Researcher: The target is a bacterial CBS domain-containing protein, with the sequence MNKNFDDELNRMDEIESQSDSPITRALSLDDPISKLSLRHHPIVSSGINLKSVIKILHDEKVGCVMIQNNDQIIGVMTERDFLLRVTAKGLDMESEKIDNYMTKKPETLTKNDPISYALNKMHIYGIRHIPILNDNGKIHGMISVKDIISHLGNYFGEQIVNLPPNPSQDILDRPEGG

The starting minibinder is MIDEFIKYLKDLKNFYKELKYEIKELPDSQKQPYKELLEVIYDDYNDSFFDLIEVLIKEFEEIKKKQ

Structure prediction before any mutation:
Amino acid sequence: MNKNFDDELNRMDEIESQSDSPITRALSLDDPISKLSLRHHPIVSSGINLKSVIKILHDEKVGCVMIQNNDQIIGVMTERDFLLRVTAKGLDMESEKIDNYMTKKPETLTKNDPISYALNKMHIYGIRHIPILNDNGKIHGMISVKDIISHLGNYFGEQIVNLPPNPSQDILDRPEGG
Amino acid sequence: MIDEFIKYLKDLKNFYKELKYEIKELPDSQKQPYKELLEVIYDDYNDSFFDLIEVLIKEFEEIKKKQ
Repeated sequence: MNKNFDDELNRMDEIESQSDSPITRALSLDDPISKLSLRHHPIVSSGINLKSVIKILHDEKVGCVMIQNNDQIIGVMTERDFLLRVTAKGLDMESEKIDNYMTKKPETLTKNDPISYALNKMHIYGIRHIPILNDNGKIHGMISVKDIISHLGNYFGEQIVNLPPNPSQDILDRPEGG
Repeated sequence: MIDEFIKYLKDLKNFYKELKYEIKELPDSQKQPYKELLEVIYDDYNDSFFDLIEVLIKEFEEIKKKQ
């Protein structure tokens, strides 16, 4: 039996309520996701092996990849997913396919959704990366918790000694993940 | 809402601490096959990002006190 329909409606209401608060507006979290400078995240095809994905994460200096099939997102896989699901299992990483280890049917948003929706989804679902889709359902990009933290840090960072005020500085040139 | 943000930031801080501890506790034989993956993780969870989370927690706690 599927989940209670009322439970799904209550979850949607909670997200929308949080996005409308005066604090959300004061911190510019009502702005659409498209206003953020999102770090590039690679897109890979279904069927790629685990070793190749690790190399992509390393070479691109990112903590997450998106997996597609026929231009449609089918999953995401983070560096933490590798740590939890792959390490210490003695797998042949060259023969194992990402499809069996990725998070399927990931939570998604669009570029026109408010930044607060991403933060609320990250909180409610315990996730740190959310694919951003176009109106036709194809991948536009990905928002990470680090993008949001950097956005908030810009609001406060110029007031705080010993922290970078701009997320594009040397500290943020390195890959970030979930 | 603000209490939830503060809790989320504290949970994120604890996640980073736990992840670093888990990696530190892995036997060296289990680390070697995943050296590239571990480098990505260490770069992502560096001290400067951790310090930024700490600052944000303090800022949101101050906003809470003014409410």

Modeller: All structures and binding outcomes here are computed predictions, not experimental measurements.

Researcher: What does F15→E do in the binder's first helix?

Modeller: The modelled interface improves. Phenylalanine lay against the target's R80 and R128, and glutamate keeps that packing while forming salt bridges with both. Complementing their positive charge is the likely benefit, although the pose also shifts: binder L12 reaches R128, and binder Y45 loses its hydrogen bond to target E79. E15 is carried forward.

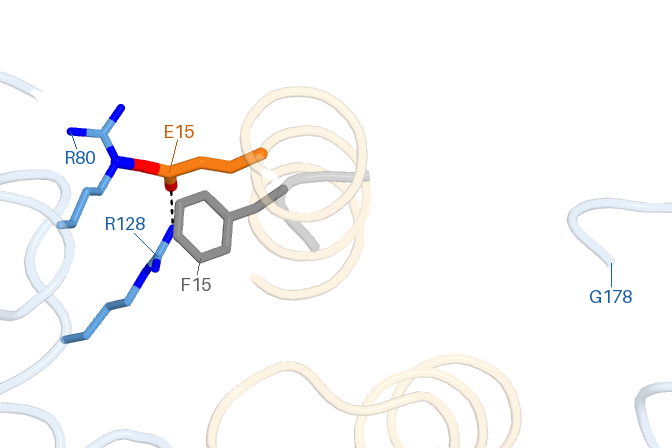
F15→E beside target R80 and R128, with the old side chain gray, the new one orange and target residues blue. The close-ups each come from a single predicted structure, whose polar contacts are dashed; the text follows the consensus of the predictions, so the two can differ.

Researcher: And E22→V, further along that helix?

Modeller: This is predicted to bind more tightly than the best design so far. Glutamate only grazed the target's L83 and L84, whereas valine settles against both. A nonpolar side chain presumably suits these leucines better than a charge does. Binder L12 also picks up target V145, and the mutation stays.

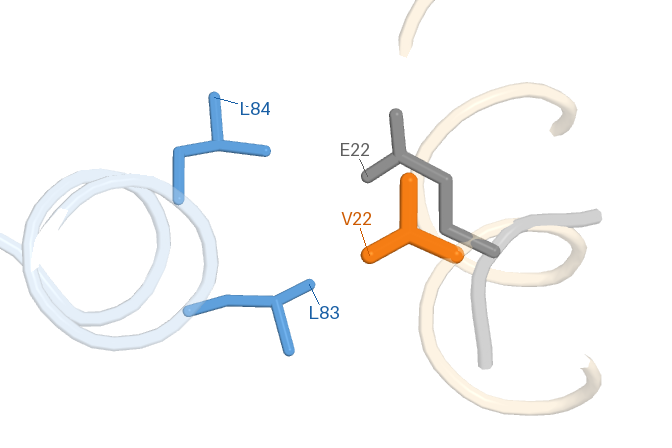
E22→V with target L83 and L84.

Researcher: What about K7→N?

Modeller: Predicted affinity is essentially unchanged. Neither side chain holds a steady contact with the target at this step. New packing appears in the binder's fourth helix, against target G153 and I23, without evident benefit, so K7 remains.

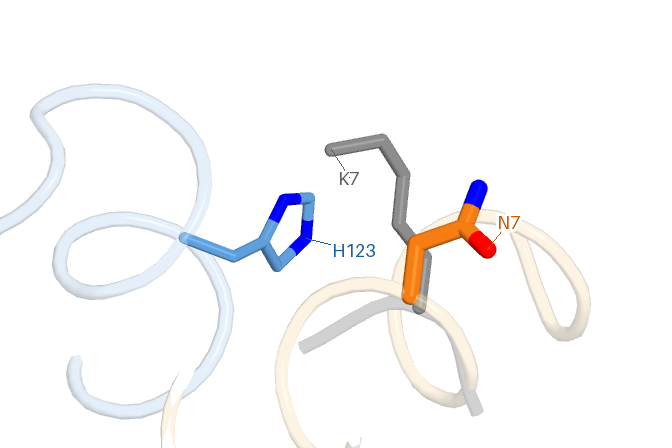
K7→N with target H123.

Researcher: Suppose the new glutamate is shortened, E15→D?

Modeller: The prediction is about level with the best design so far. Aspartate still forms salt bridges with target R80 and R128, which suggests that negative charge matters more here than exact reach. Glutamate is retained.

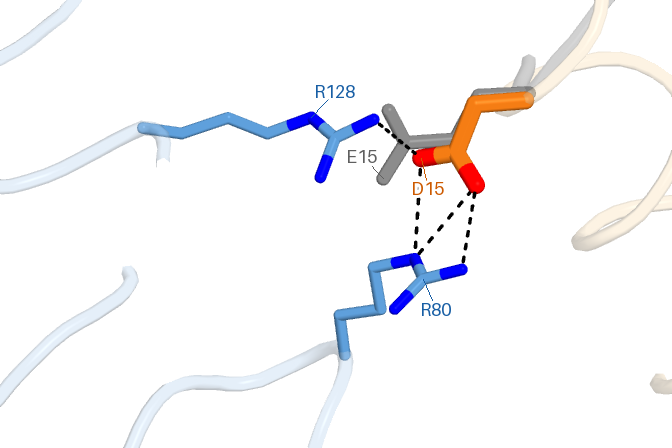
E15→D with target R80 and R128.

Researcher: How does the same swap fare near the N-terminus, as E4→D?

Modeller: It makes little difference to predicted binding. The shorter side chain still rests on target H123 but loses a hydrogen bond to target Q18, which therefore seems dispensable. The mutation is not adopted.

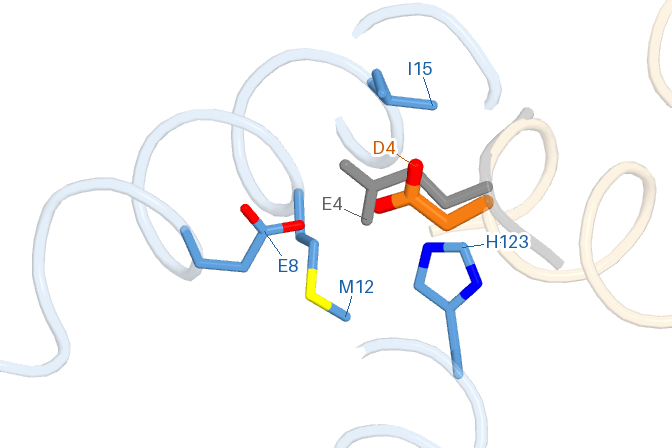
E4→D with target E8, M12, I15 and H123, the old binder overlaid on the new pose.

Researcher: What happens with Y8→V, one turn along?

Modeller: Predicted affinity is higher. Tyrosine touched the target's L119, M122, H123 and V145 and hydrogen-bonded to the backbone of I127, while valine keeps only M122 and H123. The pose shifts, bringing binder M1 onto target L29 and S116, and binder F5 onto I148, while the fourth helix gives up some packing. The local contacts alone don't explain the gain; perhaps removing the bulky ring lets the first helix sit more favorably. V8 joins the best design so far.

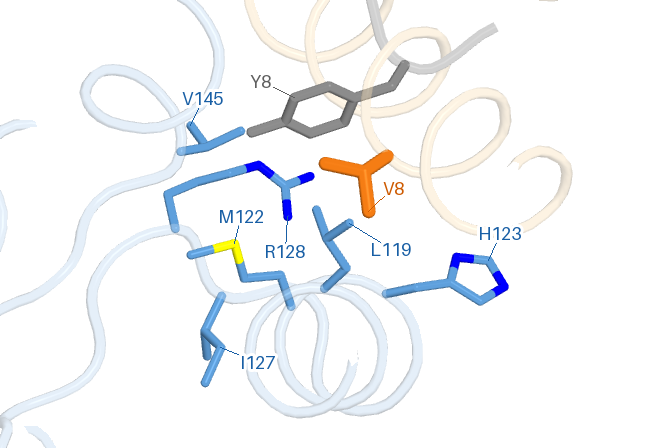
Y8→V with target L119, M122, H123, I127 and V145.

Researcher: What does reversing a charge in the fourth helix do, with E59→K?

Modeller: The design is predicted to bind about as well as before. Glutamate leaned on target F156, and lysine instead forms salt bridges with target D13 and E16. Such pairs may add little when water competes for the charges. E59 stays.

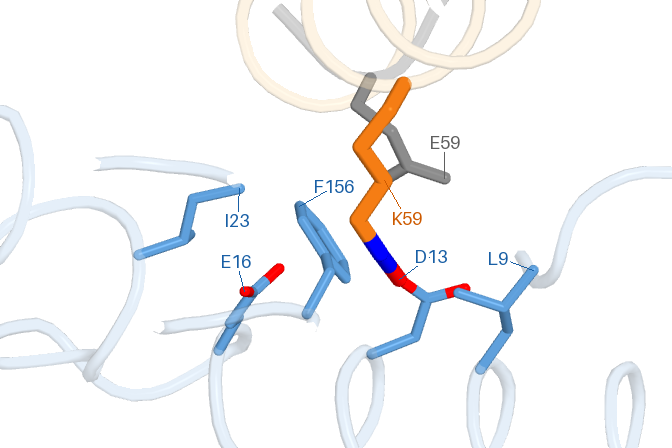
E59→K with target D13, E16 and F156.

Researcher: And L37→R, in the third helix?

Modeller: The modelled interface deteriorates sharply. Leucine nestled against target I54, E79 and F82. Arginine lies against L57 and H58, hydrogen-bonds to the backbone of V62 and forms a salt bridge with E79. But the pose moves, and binder E39 loses target H58 while binder Y34 loses V86. The new polar bonds apparently cannot make up for the disrupted hydrophobic fit, so leucine is kept.

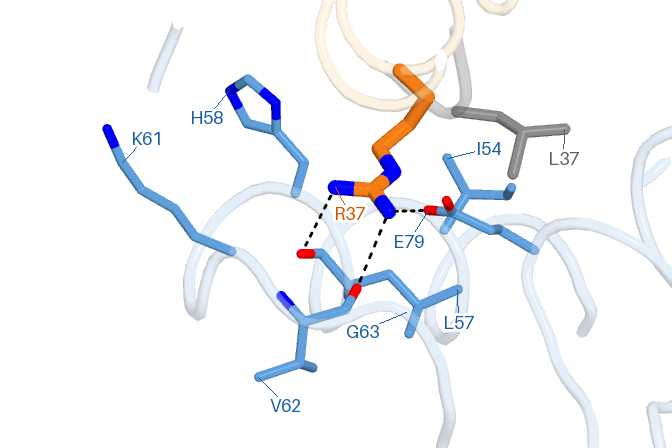
L37→R with target I54, L57, H58, V62 and E79.

Researcher: What about Y34→P, in the loop before that helix?

Modeller: It is predicted to bind far more weakly. Tyrosine spanned the target's I54, V86, T87 and M93, and proline reaches only M93, though binder P33 now touches T87. Uncovering this largely nonpolar patch is the probable cost, and proline may also constrain the loop. Y34 remains.

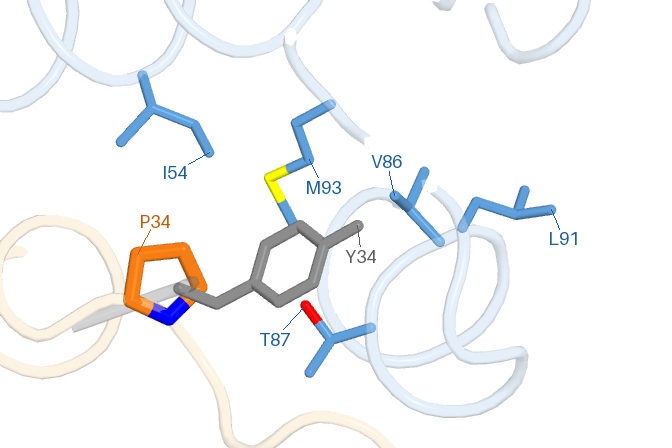
Y34→P with target I54, V86, T87 and M93.

Researcher: How does Y21→S fare, back in the first helix?

Modeller: Predicted binding hardly moves. Neither tyrosine nor serine has a lasting contact with the target, so removing this ring costs no interface packing. The best design so far stands.

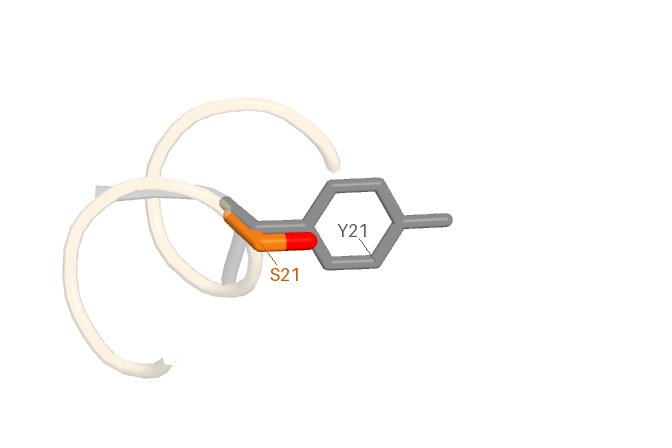
Y21→S, with no target residue near enough to draw.

Researcher: And K66→H, near the C-terminus?

Modeller: It is expected neither to help nor to hurt. Lysine merely brushed target S19, and histidine finds no stable partner, so little seems to be at stake. Lysine stays.

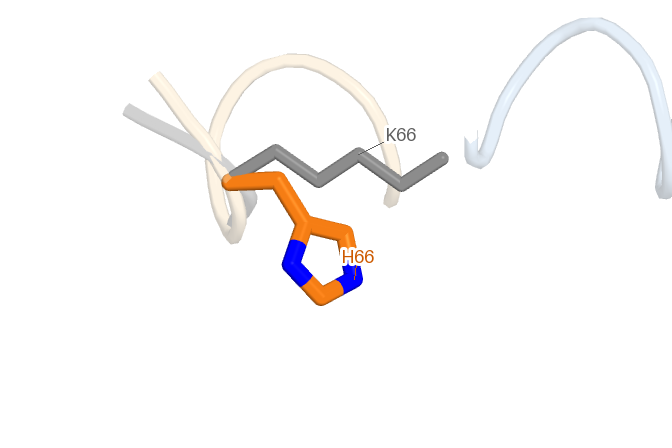
K66→H, with the old binder overlaid on the new pose and no target residue within drawing range.

Researcher: What does adding a hydroxyl do, in F60→Y?

Modeller: Predicted affinity is much the same. Phenylalanine touched target I23 and L152, and tyrosine holds on to L152 alone. Either ring appears acceptable, and F60 is retained.

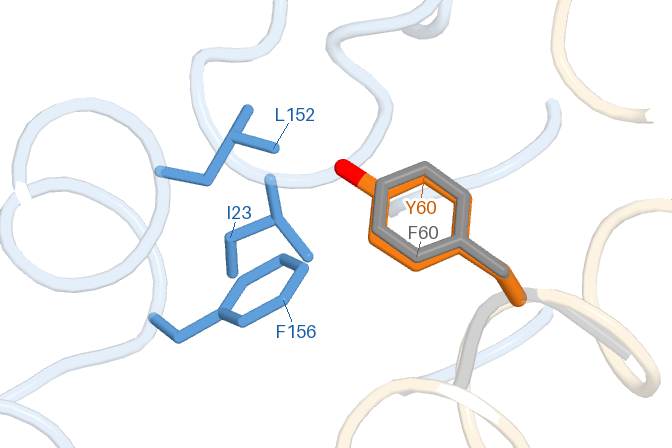
F60→Y with target I23, L152 and F156.

Researcher: What about F49→E, earlier in the fourth helix?

Modeller: The modelled interface comes out roughly equal. Phenylalanine lay on target K146 and I149, while glutamate only skims I149 and makes no salt bridge with the lysine. The pose shifts and binder L12 loses target R128. The contacts don't show why these losses are tolerated. The mutation is left out.

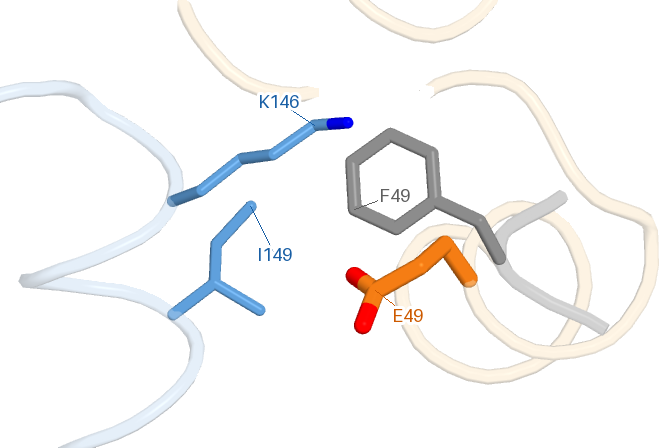
F49→E with target K146 and I149.

Researcher: And I41→Q, in the third helix?

Modeller: That is predicted to bind much worse. Isoleucine packed against target E79 and L83, with a backbone hydrogen bond involving E79; glutamine keeps only the packing on E79. As the pose changes, binder D11, V22 and Y34 lose target H123, L84 and V86 respectively, despite some new contacts elsewhere. The branched, nonpolar side chain probably helps seat the whole binder, and it stays.

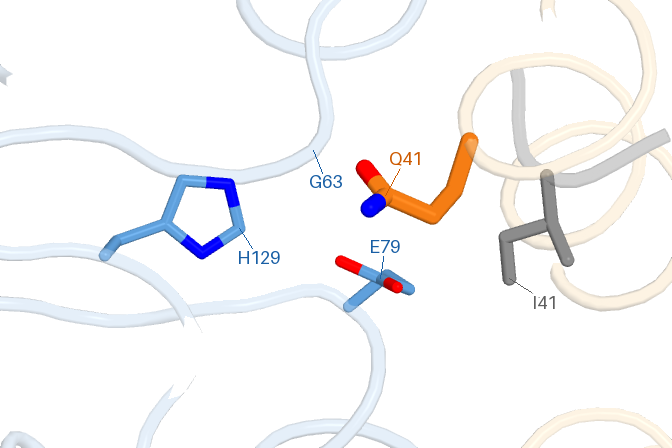
I41→Q with target G63, E79 and H129, the old binder superimposed on the new pose.

Researcher: What does E36→D do in the same helix?

Modeller: It leaves predicted binding about where it was. Both acidic side chains rest against target H58, so the difference in length seems unimportant. E36 is kept.

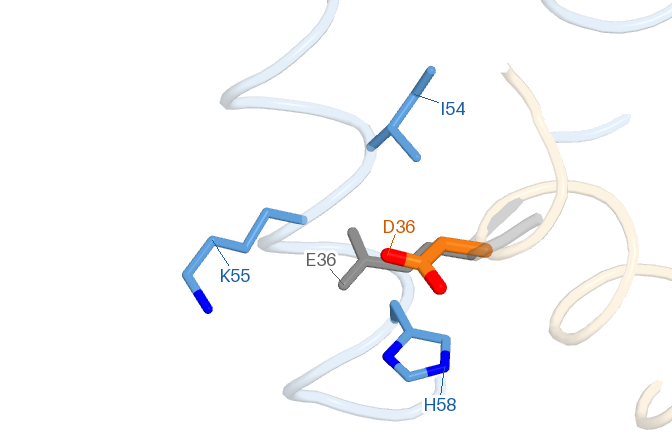
E36→D with target I54, K55 and H58.

Researcher: Which design is best overall?

Modeller: The one combining F15→E, E22→V and Y8→V. It is predicted to bind far better than the start, and its interface is modelled with confidence. Its sequence is MIDEFIKVLKDLKNEYKELKYVIKELPDSQKQPYKELLEVIYDDYNDSFFDLIEVLIKEFEEIKKKQ

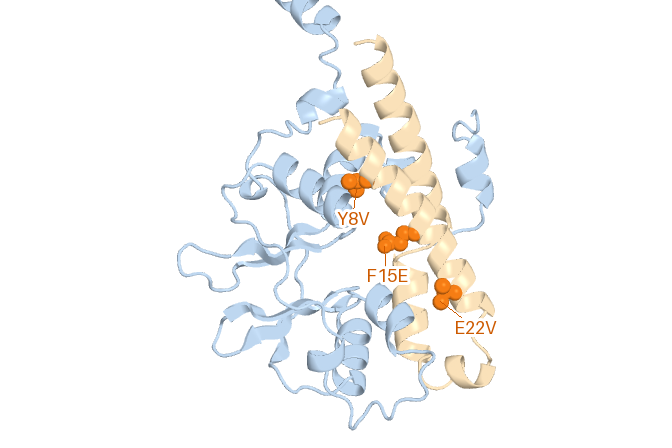
The final complex, with the target pale blue, the binder pale orange and side chains that differ from the start as orange spheres.

Researcher: So what does this target want from a binder?

Modeller: The predictions favor hydrophobic cover over the target's I54, F82, L83, L84, V86 and M93. That means a broad ring like tyrosine at binder position 34, and aliphatic side chains at 22, 37 and 41. They also favor an acid at binder position 15, either glutamate or aspartate, facing target R80 and R128, and compact valine over tyrosine at position 8, beside target M122 and H123. The fourth helix covers target I149, L152 and F156 but tolerates the substitutions tried there.

The changes to avoid, on these predictions, are proline at binder position 34 and long polar or charged side chains at 37 and 41, even one that offers a new salt bridge.